# A helical minibinder against a MarR family regulator

Our starting design is a 65-residue minibinder whose two helices lie against a mostly helical surface. Its target is a MarR family winged helix-turn-helix transcriptional regulator from Micrococcales.

Target: MNTTDLEALRFVIAHELAESPVTPLQLARHLEISGASTSKLLDRLTASGHLARAPHPHDGRSRIVVATEHAHAQVRERLRGMHERMLEIAHDVPPSARTAAICFLDAMAEQLETEAAPERLTPPAP

Starting binder: MSEFRKILRETIKEMARNLTILDELFERMEEEDDEEDKEEALEVIELLDYSANFIADAIKEYLKQ

Backbone model:
């Protein structure tokens, strides 16, 4: 499994977890390779049991790319060292900074929900 | 726009939840050396990694429009 294959699998897995279906076109755009190169990559990763094709959940005519359990396991193993270092980083952050990060993320998500609502009054600035 | 906002919001909320779980795991691990808690922490880190990569890709794609 080469570096481009790993990047493709990471992209597909990340989008599956976010419930954002991945088409071959989206994959080609992310990898910045041709459609022909994308087709060859998809064929190789399908043959090795890392990817599969499925119907698009909202458009039965189009196909999406999904990662198999085999791909999940191999990517996890390949990235274990990086994830162990990230865990060390997270552990070394003071607990108060982690609390602040959580509050920041919650506030940002709440603002996105507010702007999705139709033209409602915004709170006055302090 | 509304679909992009919904996905982004939910991903950010999931990151906040996972950070909370990680904080709780760190507190438990300070009390006892538990291998299962370490493995769970690594799984949470994996989820945070994927959420961060998804957000970066989504923002990058949005800015190319």
């Amino acid at each position: 499994m080469n570096t481009t294959d790993l990047e493709a699998l990471r992209f597909v897995i990340a989008h599956e977890l976010a419930e954002s279906p991945v088409t071959p076109l989206q994959l080609a755009r992310h990898l910045e390779i041709s459609g022909a190169s994308t087709s060859k990559l998809l064929d190789r990763l399908t043959a090795s049991g890392h990817l599969a094709r499925a119907p698009h959940p909202h458009d039965g005519r189009s196909r999406i790319v999904v990662a198999t359990e085999h791909a999940h396991a191999q990517v996890r193993e390949r990235l274990r060292g990086m994830h162990e270092r990230m865990l060390e980083i997270a552990h070394d952050v003071p607990p108060s900074a982690r609390t602040a990060a959580i509050c920041f993320l919650d506030a940002m998500a709440e603002q996105l929900e507010t702007e999705a609502a139709p033209e409602r009054l915004t709170p006055p600035a302090p | 726009m509304s679909e992009f906002r919904k996905i982004l919001r939910e991903t950010i909320k999931e990151m906040a939840r996972n950070l909370t779980i990680l904080d709780e795991l760190f507190e438990r691990m300070e009390e006892e050396d538990d291998e299962e808690d370490k493995e769970e922490a690594l799984e949470v880190i994996e989820l945070l990694d994927y959420s961060a990569n998804f957000i970066a890709d989504a923002i990058k794609e949005y800015l190319k429009q």

The binder's first helix runs along target Ile102, Leu105, Ala109 and Leu112. Its second crosses target His83, Met86 and Leu87, continues toward Ala14 and Leu17, and pairs acidic side chains with target Arg10, Arg29, Arg76 and Arg80.

All the structures and binding effects here are computed predictions, not measurements. Substitutions are always in the binder, and we compare each mutant with the best design so far, the reference.

## Ala41Ile and Tyr50Ile

In the second helix, Ala41 rests on target Leu87, and Tyr50 covers target Ile13, Ala14 and Leu17. With isoleucine at both, binding would probably be severely compromised. No reliable pose emerges, so we can only guess that a branched side chain fits one site poorly.

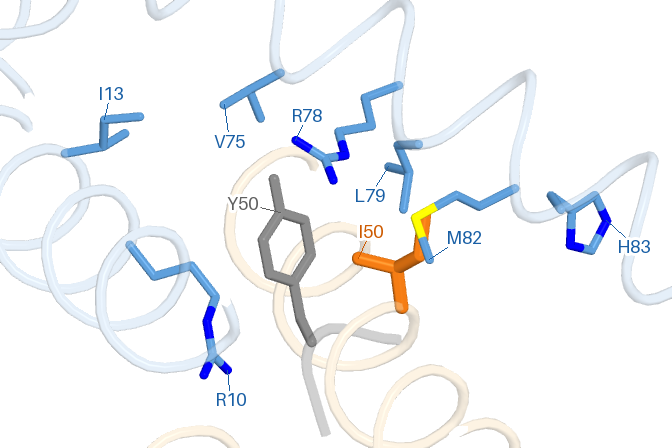
Tyr50Ile near target Arg10, Ile13 and Leu79, with the old side chain gray, the new one orange and target residues blue. Only one of the repeated predictions is pictured each time, with dashes for its possible hydrogen bonds; only those that persist from model to model count as bonds in the text.

## Phe26Trp, Asp49Leu and Tyr50Leu

Phe26 sits among target Leu87, Ala90, His91 and Arg98. Asp49, beside Tyr50, forms a salt bridge with target Arg10 and a hydrogen bond to His83. This mutant's affinity probably sinks far below the reference. Its placement is uncertain, but leucine can make neither of aspartate's bonds, a plausible cost.

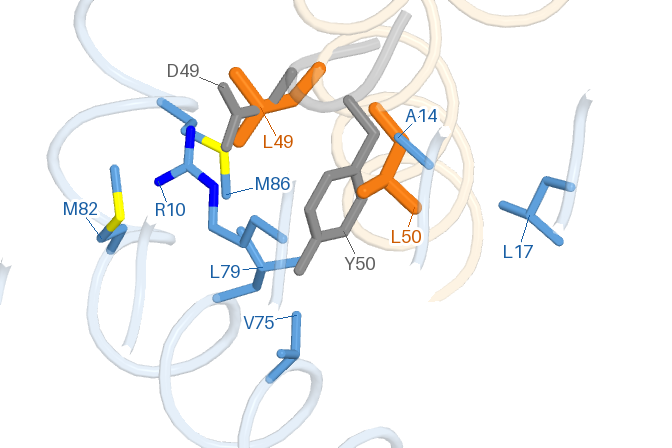
Asp49Leu and Tyr50Leu with target Arg10, Leu17 and Met86.

## Arg9Glu, Leu22Ile, Leu47Phe and Phe54Leu

Arg9 lies against target Ala109, Leu112 and Glu113, and Phe54 against His15, Ala18 and Ser20. Leu22 only grazes target Leu87 and Ala90, as Leu47 does Leu17. We try all four, and predicted binding drops steeply. Without a dependable structure, we can merely suspect the lost ring or the acid placed near target Glu113.

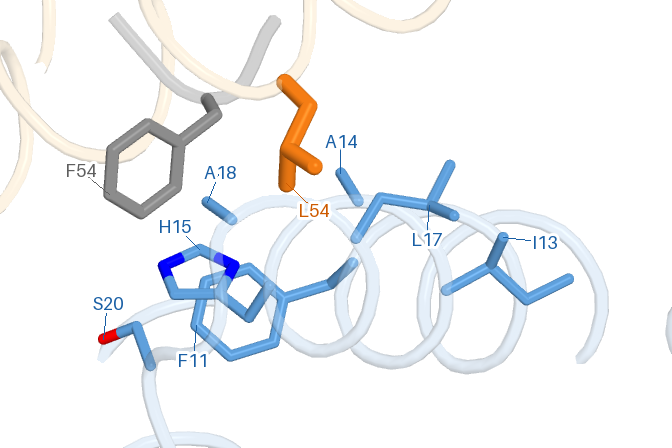
Phe54Leu overlaid on the reference pose, near target His15, Ala18 and Ser20.

## Phe26Leu, Tyr50Asp and Phe54Tyr

Now three aromatics change, those facing target His91, Leu17 and His15 respectively. For predicted binding, the combination is inconsequential, and the reference stays. Leu26 loses target Leu87, Asp50 loses Ile13, and Tyr54 keeps phenylalanine's partners. Position 50 apparently can do without a ring.

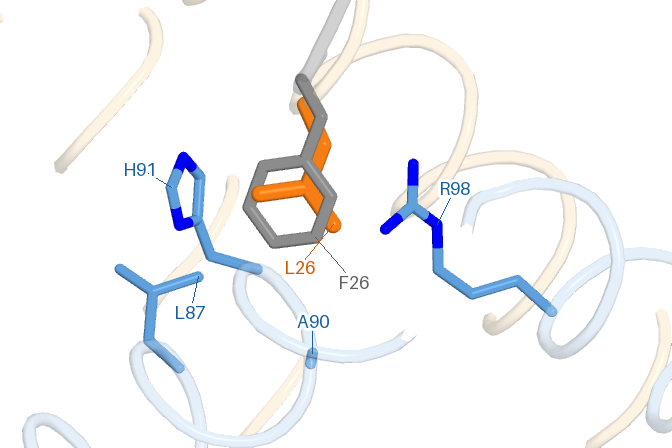
Phe26Leu among target Leu87, Ala90, His91 and Arg98.

## Ala16Phe and Phe54Ser

Ala16 tucks against target Leu105, while Phe54 spreads over His15, Ala18 and Ser20. If we enlarge the first and shrink the second, binding would probably be badly weakened. The mutant finds no convincing pose; crowding at 16 or a gap at 54 could be responsible.

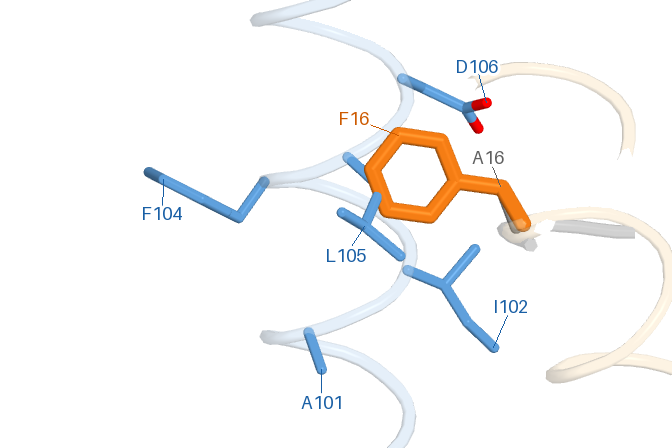
Ala16Phe overlaid on the reference pose, near target Ile102, Leu105 and Asp106.

## Glu39Tyr, Asp49Glu, Tyr50Arg and Asn53Met

Glu39 pairs with target Arg80, Asp49 with Arg10, Tyr50 covers Leu17, and Asn53 just brushes Arg10. The mutant's affinity probably falls below the reference.

Glu49 keeps aspartate's bonds, and Met53 adds packing on target Arg10, Phe11 and Ala14. But Tyr39 has no lasting partner, and Arg50, though hydrogen-bonded to target His72, approaches the like-charged Arg76. The electrostatic costs may outweigh the gains.

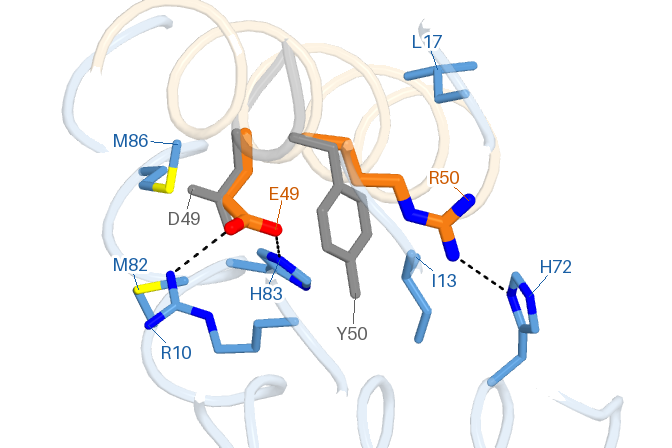
Asp49Glu and Tyr50Arg with target Arg10, His72 and His83.

## Lys6Arg and Arg9Ala

In the first helix, Lys6 has no steady partner, and Arg9 touches target Ala109, Leu112 and Glu113. We try the pair, and binding rises in the model, giving us a new reference.

Ala9 keeps all three neighbors, Arg6 grazes target Ala116, and binder Ser2 now rests there too. Alanine favors helices and may let this end sit closer, though we cannot separate the two substitutions.

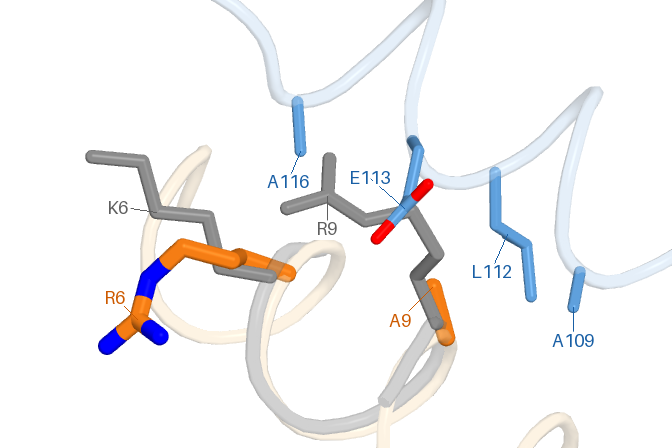
Arg9Ala and Lys6Arg along target Ala109, Leu112, Glu113 and Ala116.

## Arg5Ser and Asp57Asn

Arg5 leans on target Ala116, and Asp57 on Phe11 and His15. For modelled binding, these substitutions make little difference, and we keep neither. Ser5 still reaches target Ala116, and Asn57 retains Phe11 but loses His15. Neither original charge seems essential here.

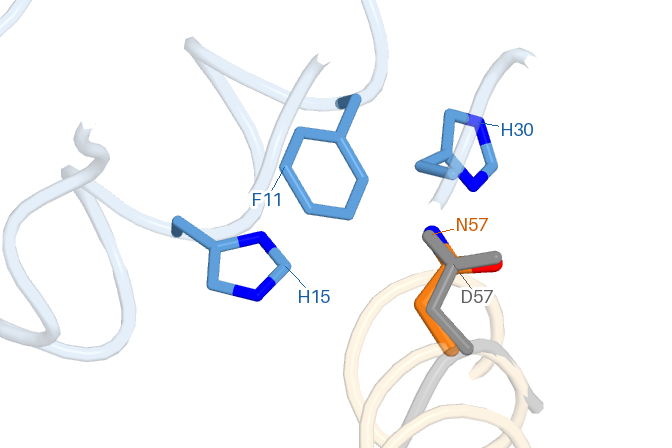
Asp57Asn near target Phe11, His15 and His30.

## Arg5Asn, Ala16Asp, Leu42Phe and Asp49Trp

Arg5 touches target Ala116, Ala16 sits near Asp106, Leu42 fits against His83, Glu84 and Leu87, and Asp49 bonds to Arg10 and His83. With these substitutions, binding would probably be greatly reduced.

Asn5 shifts to target Leu112, Asp16 meets the like-charged Asp106, and Phe42 loses Leu87. Trp49 packs widely but gives up both polar bonds. Although binder Asn53 and Asp57 now engage target Arg10, that apparently does not compensate.

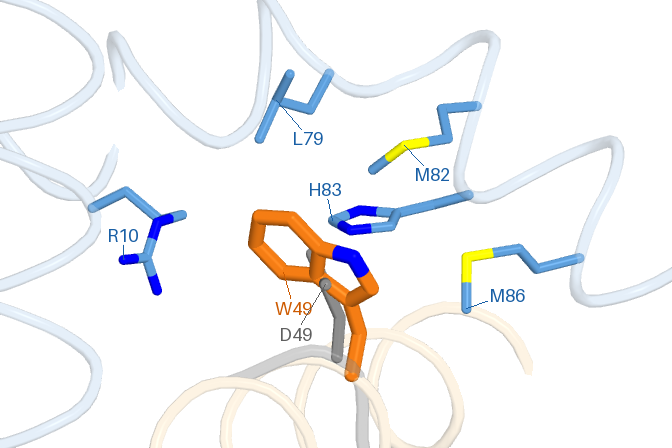
Asp49Trp among target Arg10, Leu79, Met82, His83 and Met86.

## Leu42Phe and Glu46Tyr

Leu42 packs on target His83, Glu84 and Leu87, and Glu46 forms a salt bridge with Arg76. This mutant's affinity probably slips below the reference.

Phe42 again misses target Leu87, while Tyr46 hydrogen-bonds to His72. Binder Glu43 takes over target Arg76, but Glu39 loses Arg80. The two rings may disturb how this helix is seated.

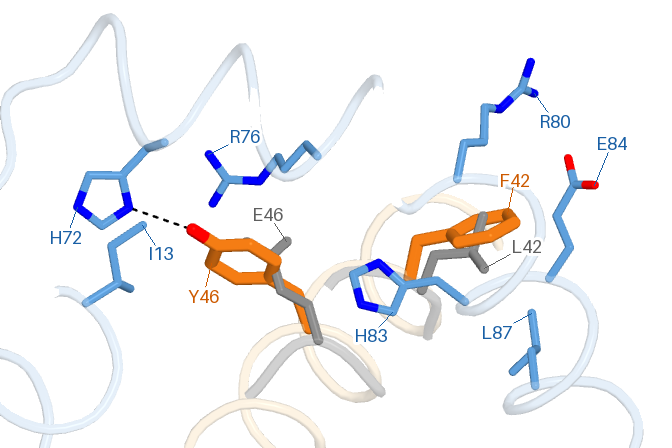
Leu42Phe and Glu46Tyr with target His72, Arg76, His83 and Leu87.

## Lys13Met, Lys38Met and Lys64Gly

Lys13 packs on target Ala109 and pairs with Glu113; Lys38 and Lys64 only skim Leu87 and Arg29, respectively. We replace all three, and predicted binding declines. Met38 still skims, Gly64 has no stable contact, and Met13 keeps only target Ala109. The missing salt bridge is a likely contributor.

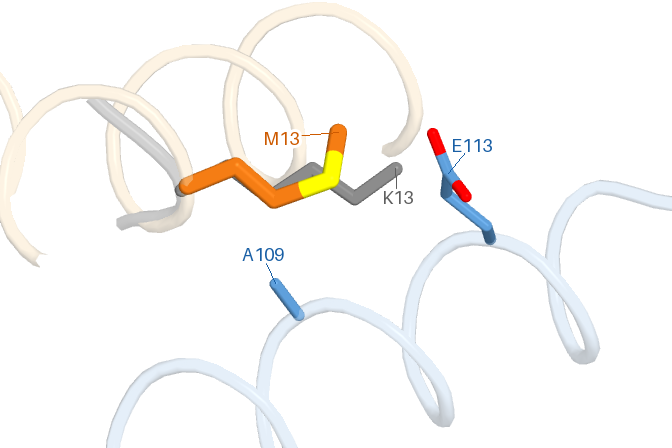
Lys13Met beside target Ala109 and Glu113.

## Ile12Phe, Asp23Ser, Glu30Asp and Lys38Tyr

Ile12 touches target Leu105 and Ala109, Asp23 pairs with Arg98, Glu30 has no regular partner, and Lys38 hardly reaches Leu87. For predicted binding, this set is beneficial, and it becomes the reference.

Phe12 extends to target Met108 and Leu112, and Tyr38 settles on Leu87. Ser23 trades the salt bridge for a hydrogen bond, and Asp30 bonds to target His91. Fuller coverage of hydrophobic surface may explain the gain, though no single substitution can claim it.

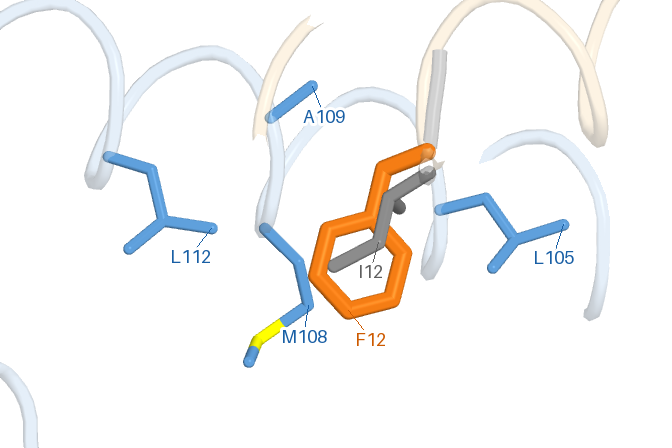
Ile12Phe against target Leu105, Met108, Ala109 and Leu112.

## Lys13Arg, Ala41Thr, Leu42Phe and Tyr50Arg

Lys13 pairs with target Glu113, Ala41 and Leu42 share Leu87, and Tyr50 covers Ile13, Ala14 and Leu17. If all four change, binding would probably suffer heavily. We get no trustworthy pose, though Phe42 and Arg50 have each appeared in weaker mutants already.

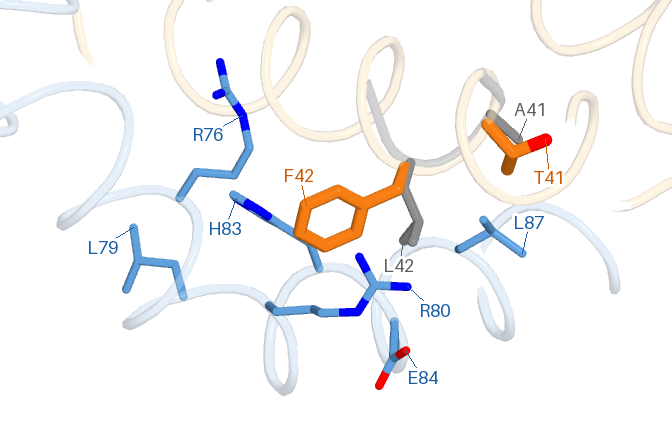
Leu42Phe and Ala41Thr overlaid on the reference pose, near target His83, Glu84 and Leu87.

## Ser2Ile, Ile7Met and Glu46Leu

Ser2 touches target Ala116, Ile7 brushes Ala18 and Glu19, and Glu46 lies on His83 while pairing with Arg76. The mutant's affinity probably stays level with the reference, which we retain.

Ile2 keeps its partner, and Met7 reaches target Ser20. Leu46 preserves the packing, while binder Glu43 picks up the salt bridge, perhaps making Glu46's charge dispensable.

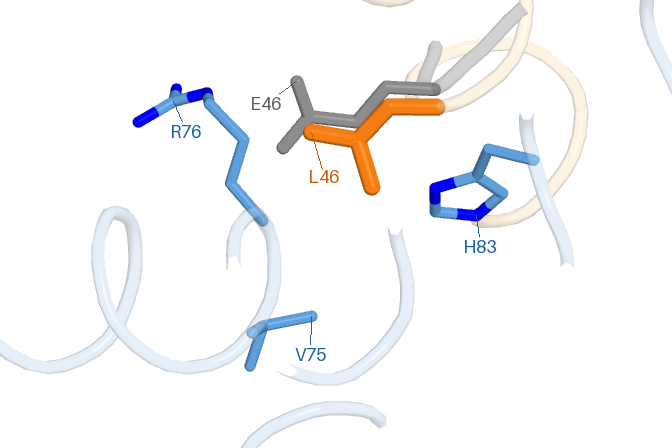
Glu46Leu with target Val75, Arg76 and His83.

## Arg5Phe, Glu14Met and Tyr50Asp

Arg5 lies on target Glu115 and Ala116, Glu14 has no consistent contact, and Tyr50 spans target Ile13, Ala14 and Leu17. We try these together, and computed binding improves, so this is our new reference.

Phe5 adds target Leu112. Asp50 gives up target Ile13, but binder Met14 and Leu47 now both pack on Leu17. Extra hydrophobic contact may be the reason, since Asp50 also appeared in a mutant with no predicted gain.

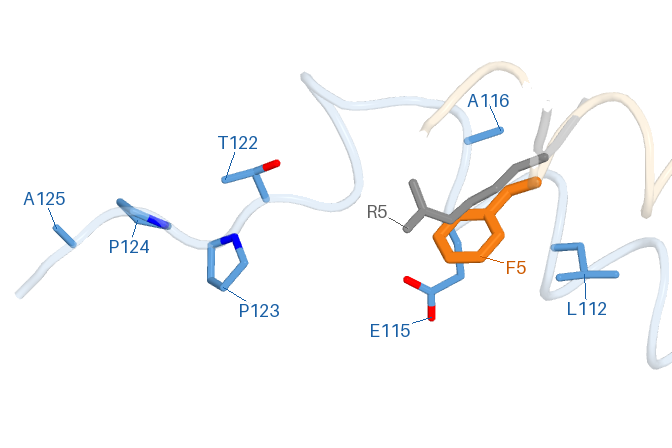
Arg5Phe against target Leu112, Glu115 and Ala116.

## Lys13Arg, Asp49Tyr, Asp57Asn and Glu61His

Lys13, Asp49 and Glu61 pair with target Glu113, Arg10 and Arg29, respectively, and Asp57 now hydrogen-bonds to His15 and His30. For predicted binding, this combination is very harmful.

Arg13 adds a salt bridge to target Asp106, but Tyr49 loses both of aspartate's bonds, and Asn57 and His61 scarcely touch target His30. Removing three acids probably undoes much of the second helix's polar attachment.

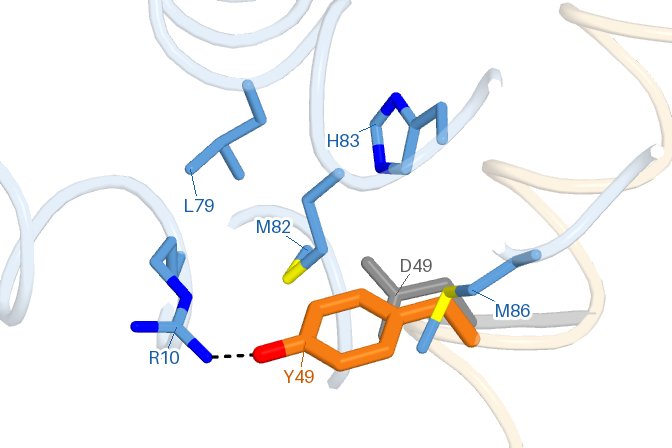
Asp49Tyr among target Arg10, Met82, His83 and Met86.

## Ala41Thr and Glu46Asn

Ala41 now barely reaches target Leu87, while Glu46 engages Arg76 and His83. With both substitutions, binding would probably weaken.

Thr41 packs on target Leu87, and Asn46 keeps only His83. Binder Glu43 again takes over Arg76, so charge alone is an unlikely explanation. Lost packing at 46 may matter, as may two residues less suited to a helix.

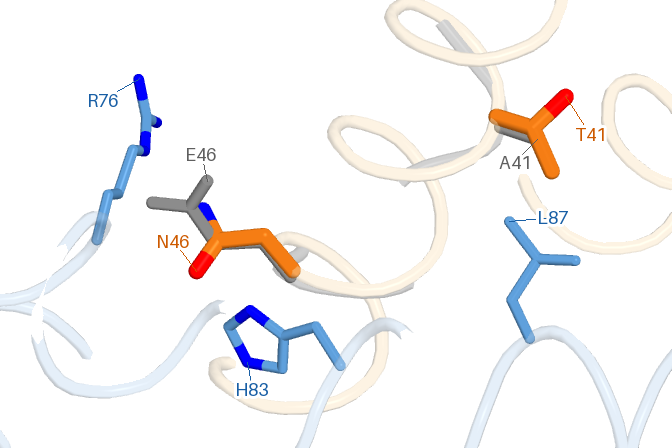
Glu46Asn and Ala41Thr with target Arg76, His83 and Leu87.

## What this target wants

The best design carries Arg5Phe, Lys6Arg, Arg9Ala, Ile12Phe, Glu14Met, Asp23Ser, Glu30Asp, Lys38Tyr and Tyr50Asp. It is predicted to bind far better than the starting design, with a confidently modelled interface.

Final binder: MSEFFRILAETFKMMARNLTILSELFERMDEEDDEEDYEEALEVIELLDDSANFIADAIKEYLKQ

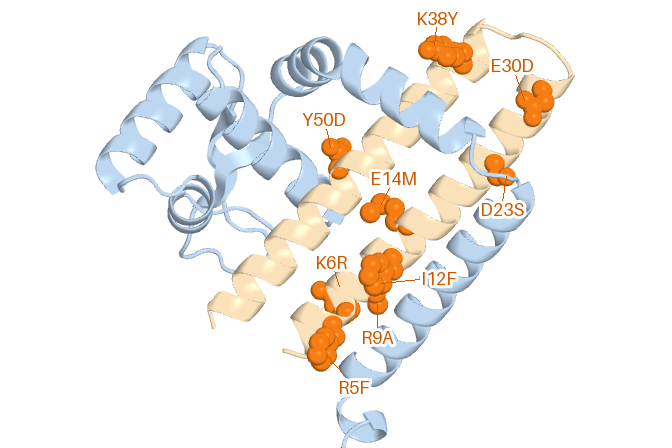
The final complex, with the target pale blue, the binder pale orange and side chains that differ from the start as orange spheres.

Along the first helix, the predictions favor phenylalanines at 5 and 12 and alanines at 9 and 16, facing the target's stretch from Leu105 to Ala116. Lys13 supplies a positive charge for target Glu113, Met14 covers Leu17, and short polar residues at 23 and 30 bond to Arg98 and His91. Phe26, Tyr38, Leu42 and Ile45 gather around target Leu87.

Along the second helix, they favor acids facing the target's arginines and histidines, notably Asp49, supported by Glu39, Asp57 and Glu61. Position 46 seems to need enough reach to pack on target Arg76, position 50 accepts aspartate, and position 54 suits an aromatic ring.

The predictions disfavor mutants that replace Asp49, enlarge Ala16 or Ala41, or put phenylalanine at 42 or arginine at 50. Because substitutions always came in groups, each of these preferences remains an inference.